Tuning a nanobody against a VapC9 PIN-like protein

Our target is the VapC9 PIN-like domain-containing protein from unclassified Candidatus Bathyarchaeota.

Target sequence: MPATVIFDTNFLLVPIRFGVDVFAEAERVLNQLVDPAVTPGVLRELEQLRQGAAPGFERELDFALSLASRCRVIGHDLLEGETVDDSLVRLASAGGYVVATTDSELKKKLRRSGVKVLILRQRRYLQLVG

Starting nanobody, numbered sequentially along its chain: QVKLQESGGGLVQPGGSLRLSCASSVPIFSEYDMGWYRQAPGKQRELVAGIDSRDGTKYADSVKGRFTISRDDAKNTVFLQMNSLTTEDTAVYYCNALVLSISRIGQYWGQGTQVTVSS

Predicted starting complex, target first:
């Protein structure tokens, strides 16, 4: 069975910034096929950032949106009072999903809940934590 | 946190000029897009001009040729030179910083400065 990997917003910038194929890297690190996913919150965040971007970031955000279009959209609207990060922890914990993130605070929350995390090392490769 | 402080707003006659400044509490280089937005009464906030770390710029059609965005990274300051002003330019002008780094994504806003173009 493919492993579902949820990519956060920051992680979708990795390929254009560092030349890392994060889908292929996730498959290598997990030693299985990957079902790449994003949440509706990640998509909304990318669109909001794109609205305000100047030319340099426009290109990077367009690339990130293109990557997100190759992902399955997973999850639903936030619970009342819930942050985007908290909804990611809840979703990944319930589904047994892996989360790919470069956000150290989100990583801490995920790890406290027993969620496996893919991180970027040395701006070149992915590593599984957990 | 990025803290932004605008200055240079005021009352000016049609055809006149103003220069807005936005001072940043952090260096405004390689990881920031800086921009100016405006909001007139009863209207939505709209992008006026943006500048990236390589001096790439973007302008709203309504201000092209009249407004110039620039920055001084040594002073952590972004400028908006506004020439040939008309009453349609009357608005609160807001400075914006967009950070898009691997470790941090966000937008930061100043408190705004009023520009009034009136006879």
């Amino acid at each position: 069975m493919p492993a579902t990997v949820i990519f956060d917003t920051n992680f979708l910038l990795v390929p254009i910034r560092f030349g890392v194929d994060v889908f292929a890297e996730a498959e290598r690190v997990l030693n299985q096929l990957v079902d790449p996913a994003v949440t509706p919150g990640v998509l909304r965040e990318l669109e909001q950032l794109r609205q305000g971007a100047a030319p340099g970031f426009e290109r990077e955000l367009d690339f990130a949106l293109s990557l997100a279009s190759r992902c399955r959209v997973i999850g639903h609207d936030l619970l009342e009072g819930e942050t985007v990060d908290d909804s990611l922890v809840r979703l990944a914990s319930a589904g047994g999903y892996v989360v790919a993130t470069t956000d150290s605070e989100l990583k801490k929350k995920l790890r406290r809940s027993g969620v496996k995390v893919l991180i970027l090392r040395q701006r070149r490769y992915l590593q599984l934590v957990g | 946190q990025v803290k932004l402080q605008e200055s240079g707003g005021g009352l000016v006659q049609p055809g006149g000029s103003l220069r807005l400044s936005c001072a940043s509490s952090v260096p405004i280089f390689s990881e920031y897009d800086m921009g100016w937005y405006r909001q007139a009464p009863g209207k939505q906030r709209e992008l006026v001009a943006g500048i990236d770390s390589r001096d790439g710029t973007k302008y709203a059609d309504s201000v092209k040729g009249r407004f110039t965005i620039s920055r001084d990274d040594a002073k952590n300051t972004v400028f908006l030179q506004m020439n040939s002003l008309t009453t349609e330019d009357t608005a609160v002008y807001y400075c914006n910083a967009l950070v898009l780094s691997i470790s941090r994504i966000g937008q930061y806003w100043g408190q705004g400065t009023q520009v009034t173009v009136s006879s």

Every structure and binding outcome here is a computed prediction, and none comes from an assay.

We begin with D33L/R104K/G106A, and predicted binding is sharply reduced. In the starting design, binder D33 in CDR1 hydrogen-bonds to the backbone of target A54 and rests against target F57. Leucine cannot make that bond, which may matter, but the variant has no reliable modelled placement to inspect. The starting design remains the current lead.

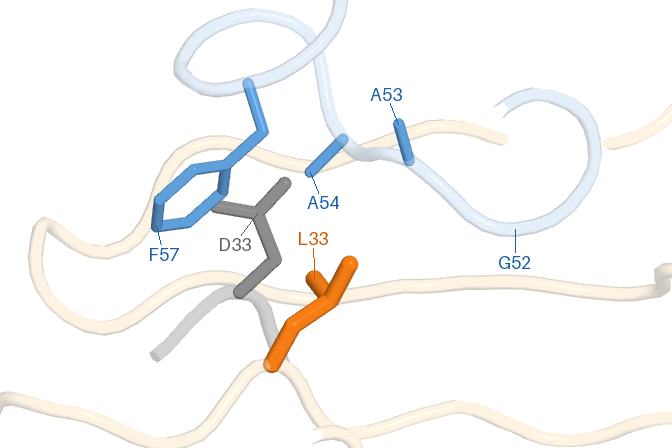
D33L near target G52, A53, A54 and F57, with the old side chain gray, the new one orange and the target's residues blue. Only one of the repeated predictions is pictured each time, with dashes for its possible hydrogen bonds; a bond that most other predictions lack is treated as absent in the text.

Next, G56M/T57W/I102L is predicted to bind worse. Both CDR2 positions only graze target P55, before and after. In CDR3, binder L102 keeps the backbone hydrogen bonds to target N10 and T102 but loses isoleucine's contact with target L13 and V14. Hydrogen bonds also shift elsewhere, so no single swap can take the blame.

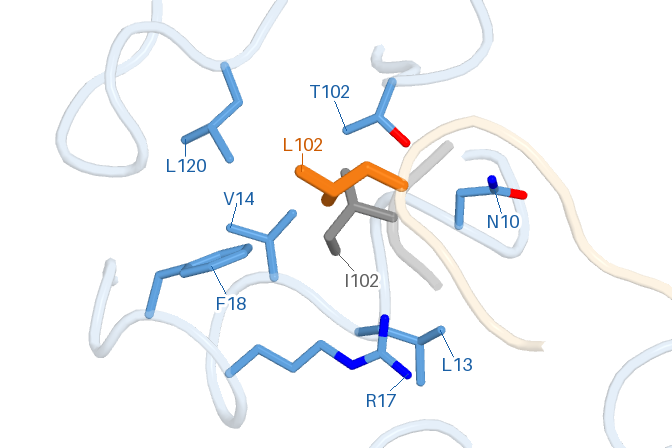
I102L among target N10, L13, V14, F18 and T102.

L100F/G106Q is strongly disfavored by the calculation. Binder L100 in CDR3 normally sits on a hydrophobic patch formed by target L13, F57 and L61, while binder G106 just brushes target L49. Both swaps add bulk, but without a credible complex, crowding is only a guess.

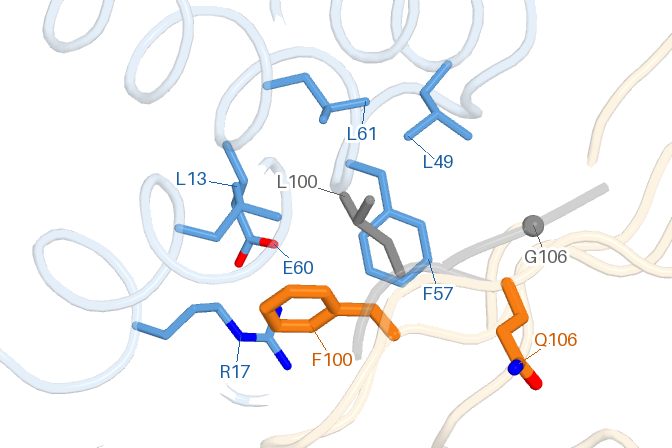
L100F/G106Q near target L13, L49, F57 and L61.

With L100F/R104K, predicted binding is essentially unchanged. The ring keeps leucine's partners and also reaches target L46, L49, E60 and A64, while binder position 104 still only skims target N10. Extra contact brings no evident gain, and we keep the current lead. Since phenylalanine can fit, suspicion for the previous result shifts toward G106Q.

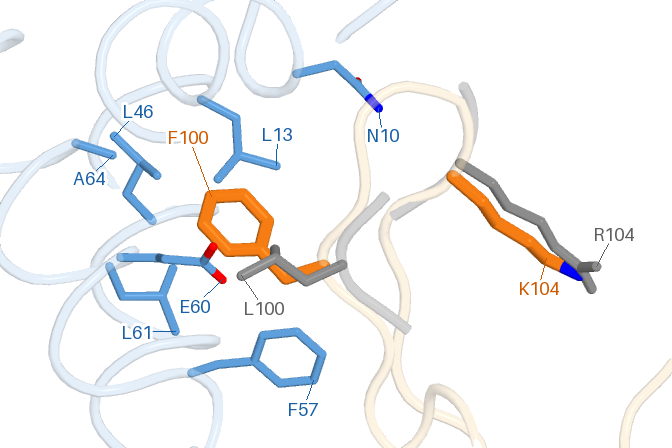
L100F/R104K with target N10, L13, L46, F57, E60, L61 and A64.

For V99G/L100F, predicted affinity is far lower, and no dependable binding mode emerges. Binder V99 has no consistent target contact to lose. Glycine frees the backbone, however, so it may loosen the loop that presents the neighboring side chains.

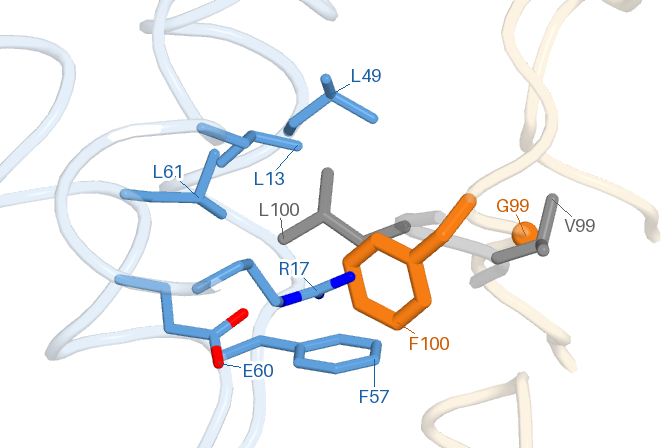
V99G/L100F laid onto the earlier design's pose, near target L13, R17, F57 and L61.

L98Y/G106A/Q107N is predicted to bind much worse. Binder L98 lies against target L49 and F57, whereas the other two positions hardly meet the target. Tyrosine may be too large or polar there, although the variant's placement is too uncertain to tell.

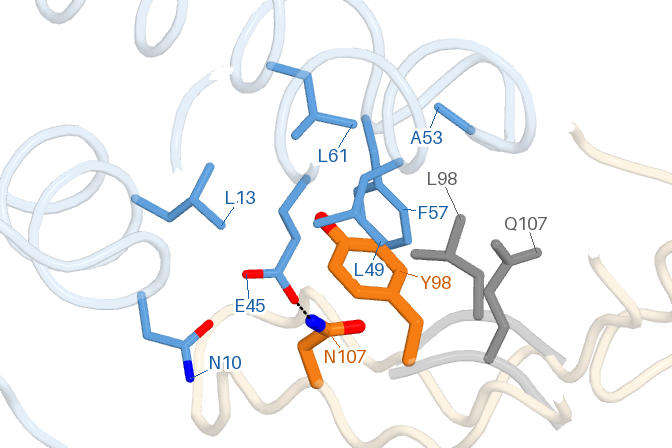
L98Y and Q107N near target E45, L49, A53 and F57.

Now take D33N/L98I: predicted binding is improved. Binder N33 keeps the hydrogen bond to the target A54 backbone and adds one to that of target G52. An amide can donate as well as accept hydrogen bonds, which plausibly suits exposed backbone better than a carboxylate does. Binder I98 retains target L49 and trades target F57 for G52, while binder K58 loses its salt bridge to target E58. We cannot divide the credit, and both swaps enter the current lead.

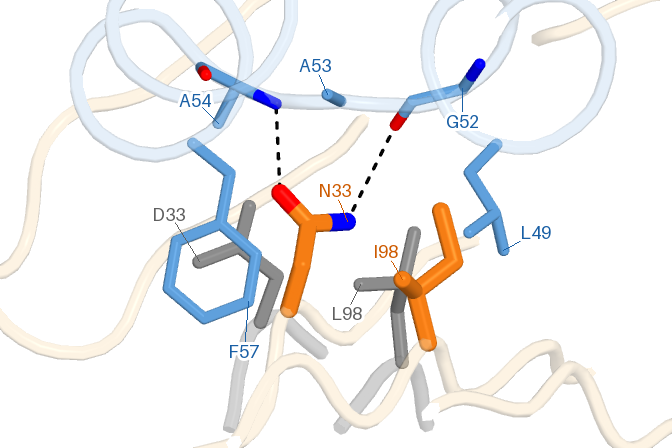
D33N/L98I beside target L49, G52, A53, A54 and F57.

Against that design, N33D/I102D/S103L has much lower predicted affinity. There is no trustworthy complex to read. Still, the swaps remove the new amide and put a charge where binder I102 meets target L13, V14 and F18, probably a costly place to bury one.

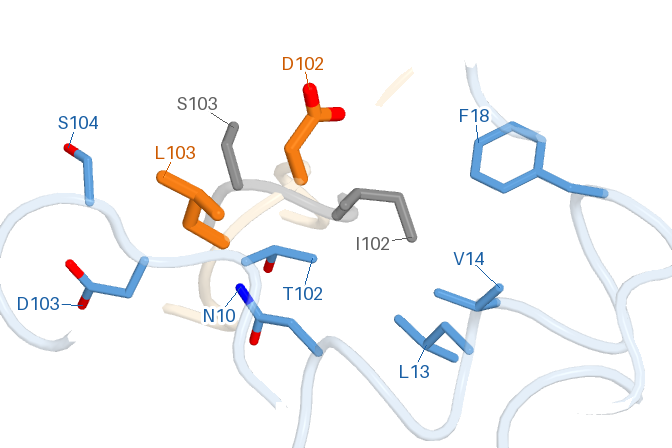
I102D and S103L laid onto the earlier design's pose, near target N10, L13, V14, F18 and T102.

The calculation disfavors L100F/S103L. Here binder F100 leaves target F57 and L61 and lies against target L13, R17 and F18. Binder L103 gains a backbone hydrogen bond to target N10 as binder I102 loses its own, suggesting a less suitable seating of CDR3.

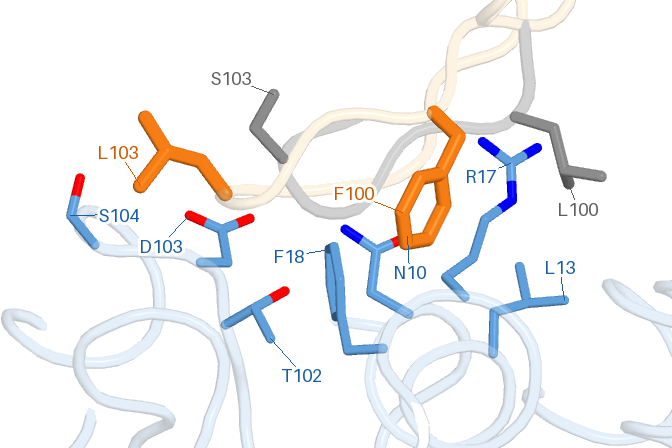
L100F/S103L with target N10, L13, R17, F18 and T102.

S53P/I102L/R104K is predicted to bind better. Binder P53 in CDR2 settles against target F57, which serine scarcely reaches. Binder L102 keeps its backbone bonds and exchanges target L13 and V14 for L120, while binder K104 stays peripheral. Proline against an aromatic ring is an appealing explanation, but no variant tests it alone. All three swaps join the current lead.

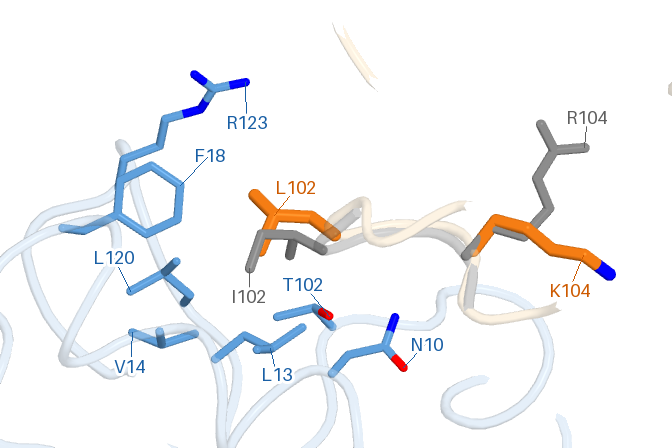
I102L and R104K near target N10, F18, T102, L120 and R123.

From there, N33D/L100F greatly reduces predicted binding. Binder F100 has the same partners as leucine, but aspartate at 33 forfeits the hydrogen bond to target G52. Binder L47 also slips away from target G52, and binder L102 from target L120.

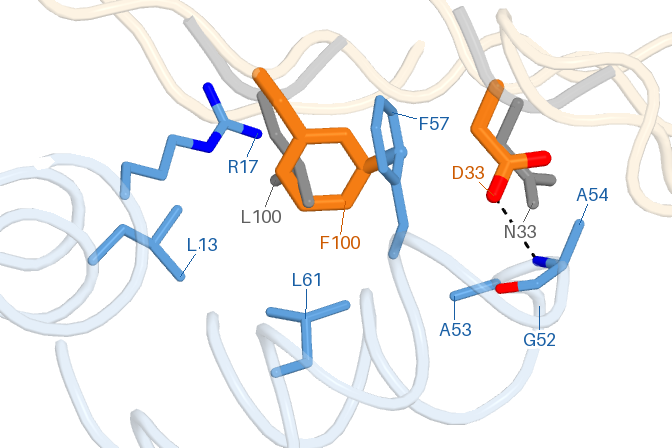
N33D/L100F beside target L13, G52, A54, F57 and L61.

Pair the swaps as N33D/S103L, and predicted affinity is again far lower. Binder position 33 loses the bond to target G52 and its contact with target A53, while binder L103 makes only glancing contacts. The shared swap, N33D, looks like the main liability.

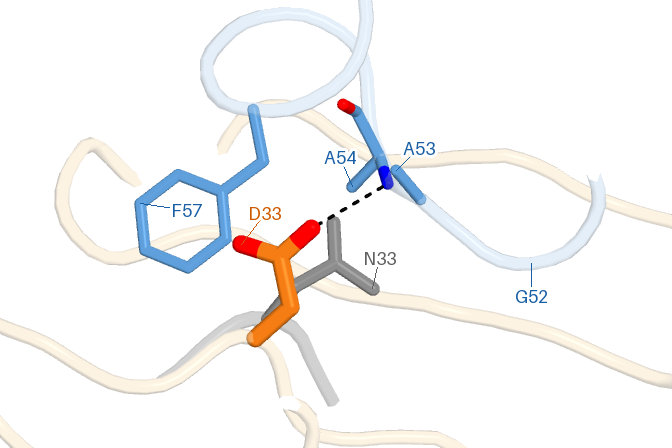
N33D beside target G52, A53, A54 and F57.

On this lead, L100F/S103L is predicted to bind worse. Binder F100 loses target L13, and the CDR3 backbone bonds to target N10 rearrange. A new salt bridge from binder K104 to target D103 apparently cannot compensate. Notice that the drop is smaller than in either pairing with N33D, which supports the case for asparagine.

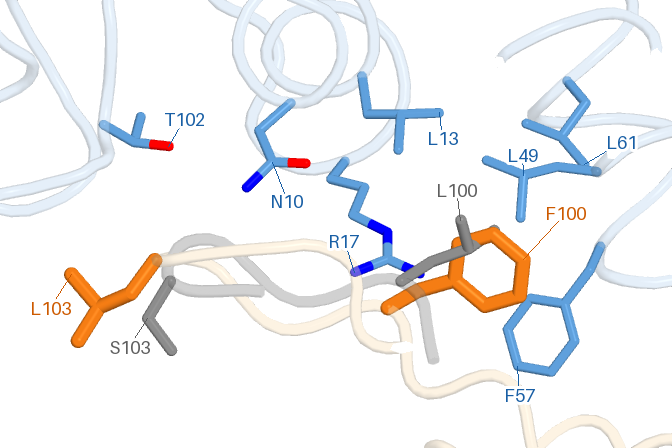
L100F/S103L among target N10, L13, F57, L61 and T102.

P53W/I98W is heavily disfavored by the calculation. In the current lead, both binder positions touch target F57, and binder I98 also meets target G52. Two tryptophans may overfill that space, though no convincing complex is available to confirm it.

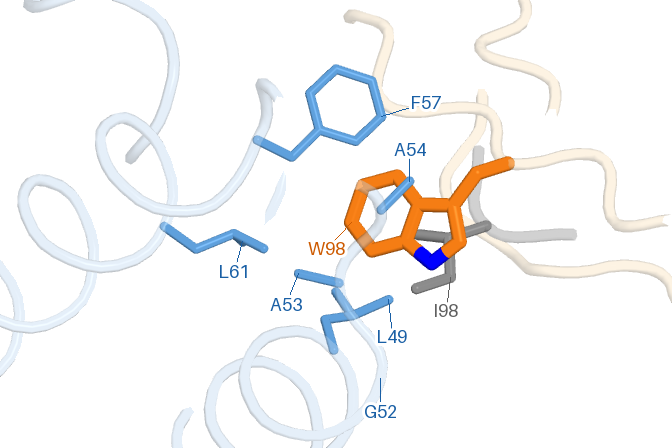
I98W near target L49, G52, F57 and L61.

With I98V/L102P, predicted binding is reduced. The shorter binder V98 touches target L49 in place of G52 and F57. Binder P102 retains the backbone bonds and gains target L13, V14 and R17, but stops nestling against target T102 and L120. Either change in fit could be responsible.

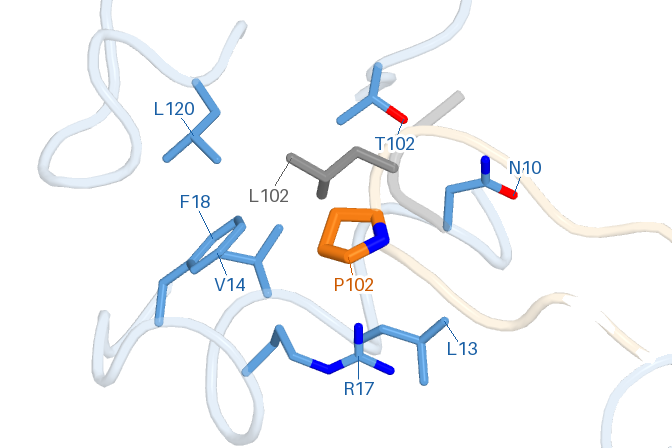
L102P among target L13, V14, R17, F18, T102 and L120.

G50R/L100I gives much lower predicted affinity. Binder R50 makes little contact with target G52, A53 and A54, yet binder N33 loses both hydrogen bonds to that loop, so the long arginine may be displacing it. Binder I100 also gives up target L61.

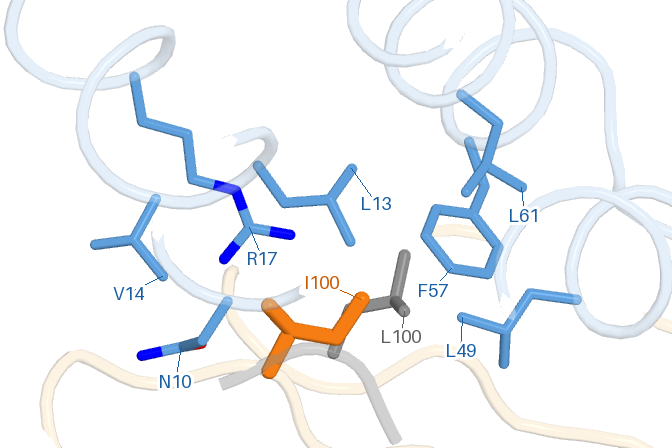
L100I with target L13, R17, F57 and L61.

The best design overall therefore carries D33N/S53P/L98I/I102L/R104K. It is predicted to bind far better than the start, with moderate confidence in the modelled interface.

Final sequence: QVKLQESGGGLVQPGGSLRLSCASSVPIFSEYNMGWYRQAPGKQRELVAGIDPRDGTKYADSVKGRFTISRDDAKNTVFLQMNSLTTEDTAVYYCNAIVLSLSKIGQYWGQGTQVTVSS

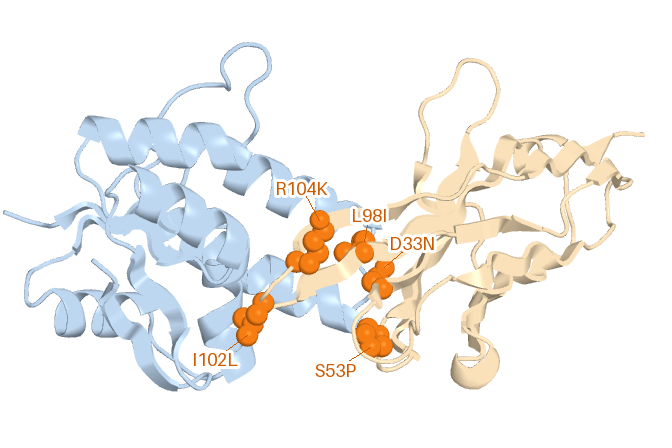
The whole final complex, with the target pale blue, the binder pale orange and side chains that differ from the start as orange spheres.

So what does this target want? At the target loop around G52 to A54, the predictions favor a compact hydrogen-bond donor and acceptor, asparagine at binder position 33. Around target F57 they favor modest hydrophobic side chains on the binder: proline at 53, isoleucine at 98 and leucine at 100, which also reaches target L13 and L61. Near target F18 and L120, the favored design places binder L102, its backbone bonded to target N10 and T102, while binder I105 covers target T9 and N10. Because the swaps come in groups, these individual preferences are inferences.

The predictions disfavor variants that return binder position 33 to aspartate, put a charge at 102, introduce glycine at 99, or bring bulky residues to 50, 53, 98 or 106. Phenylalanine at 100 appears only in variants that are neutral at best. Overall, they favor satisfying the target's exposed backbone and covering its hydrophobic surface with side chains of moderate size.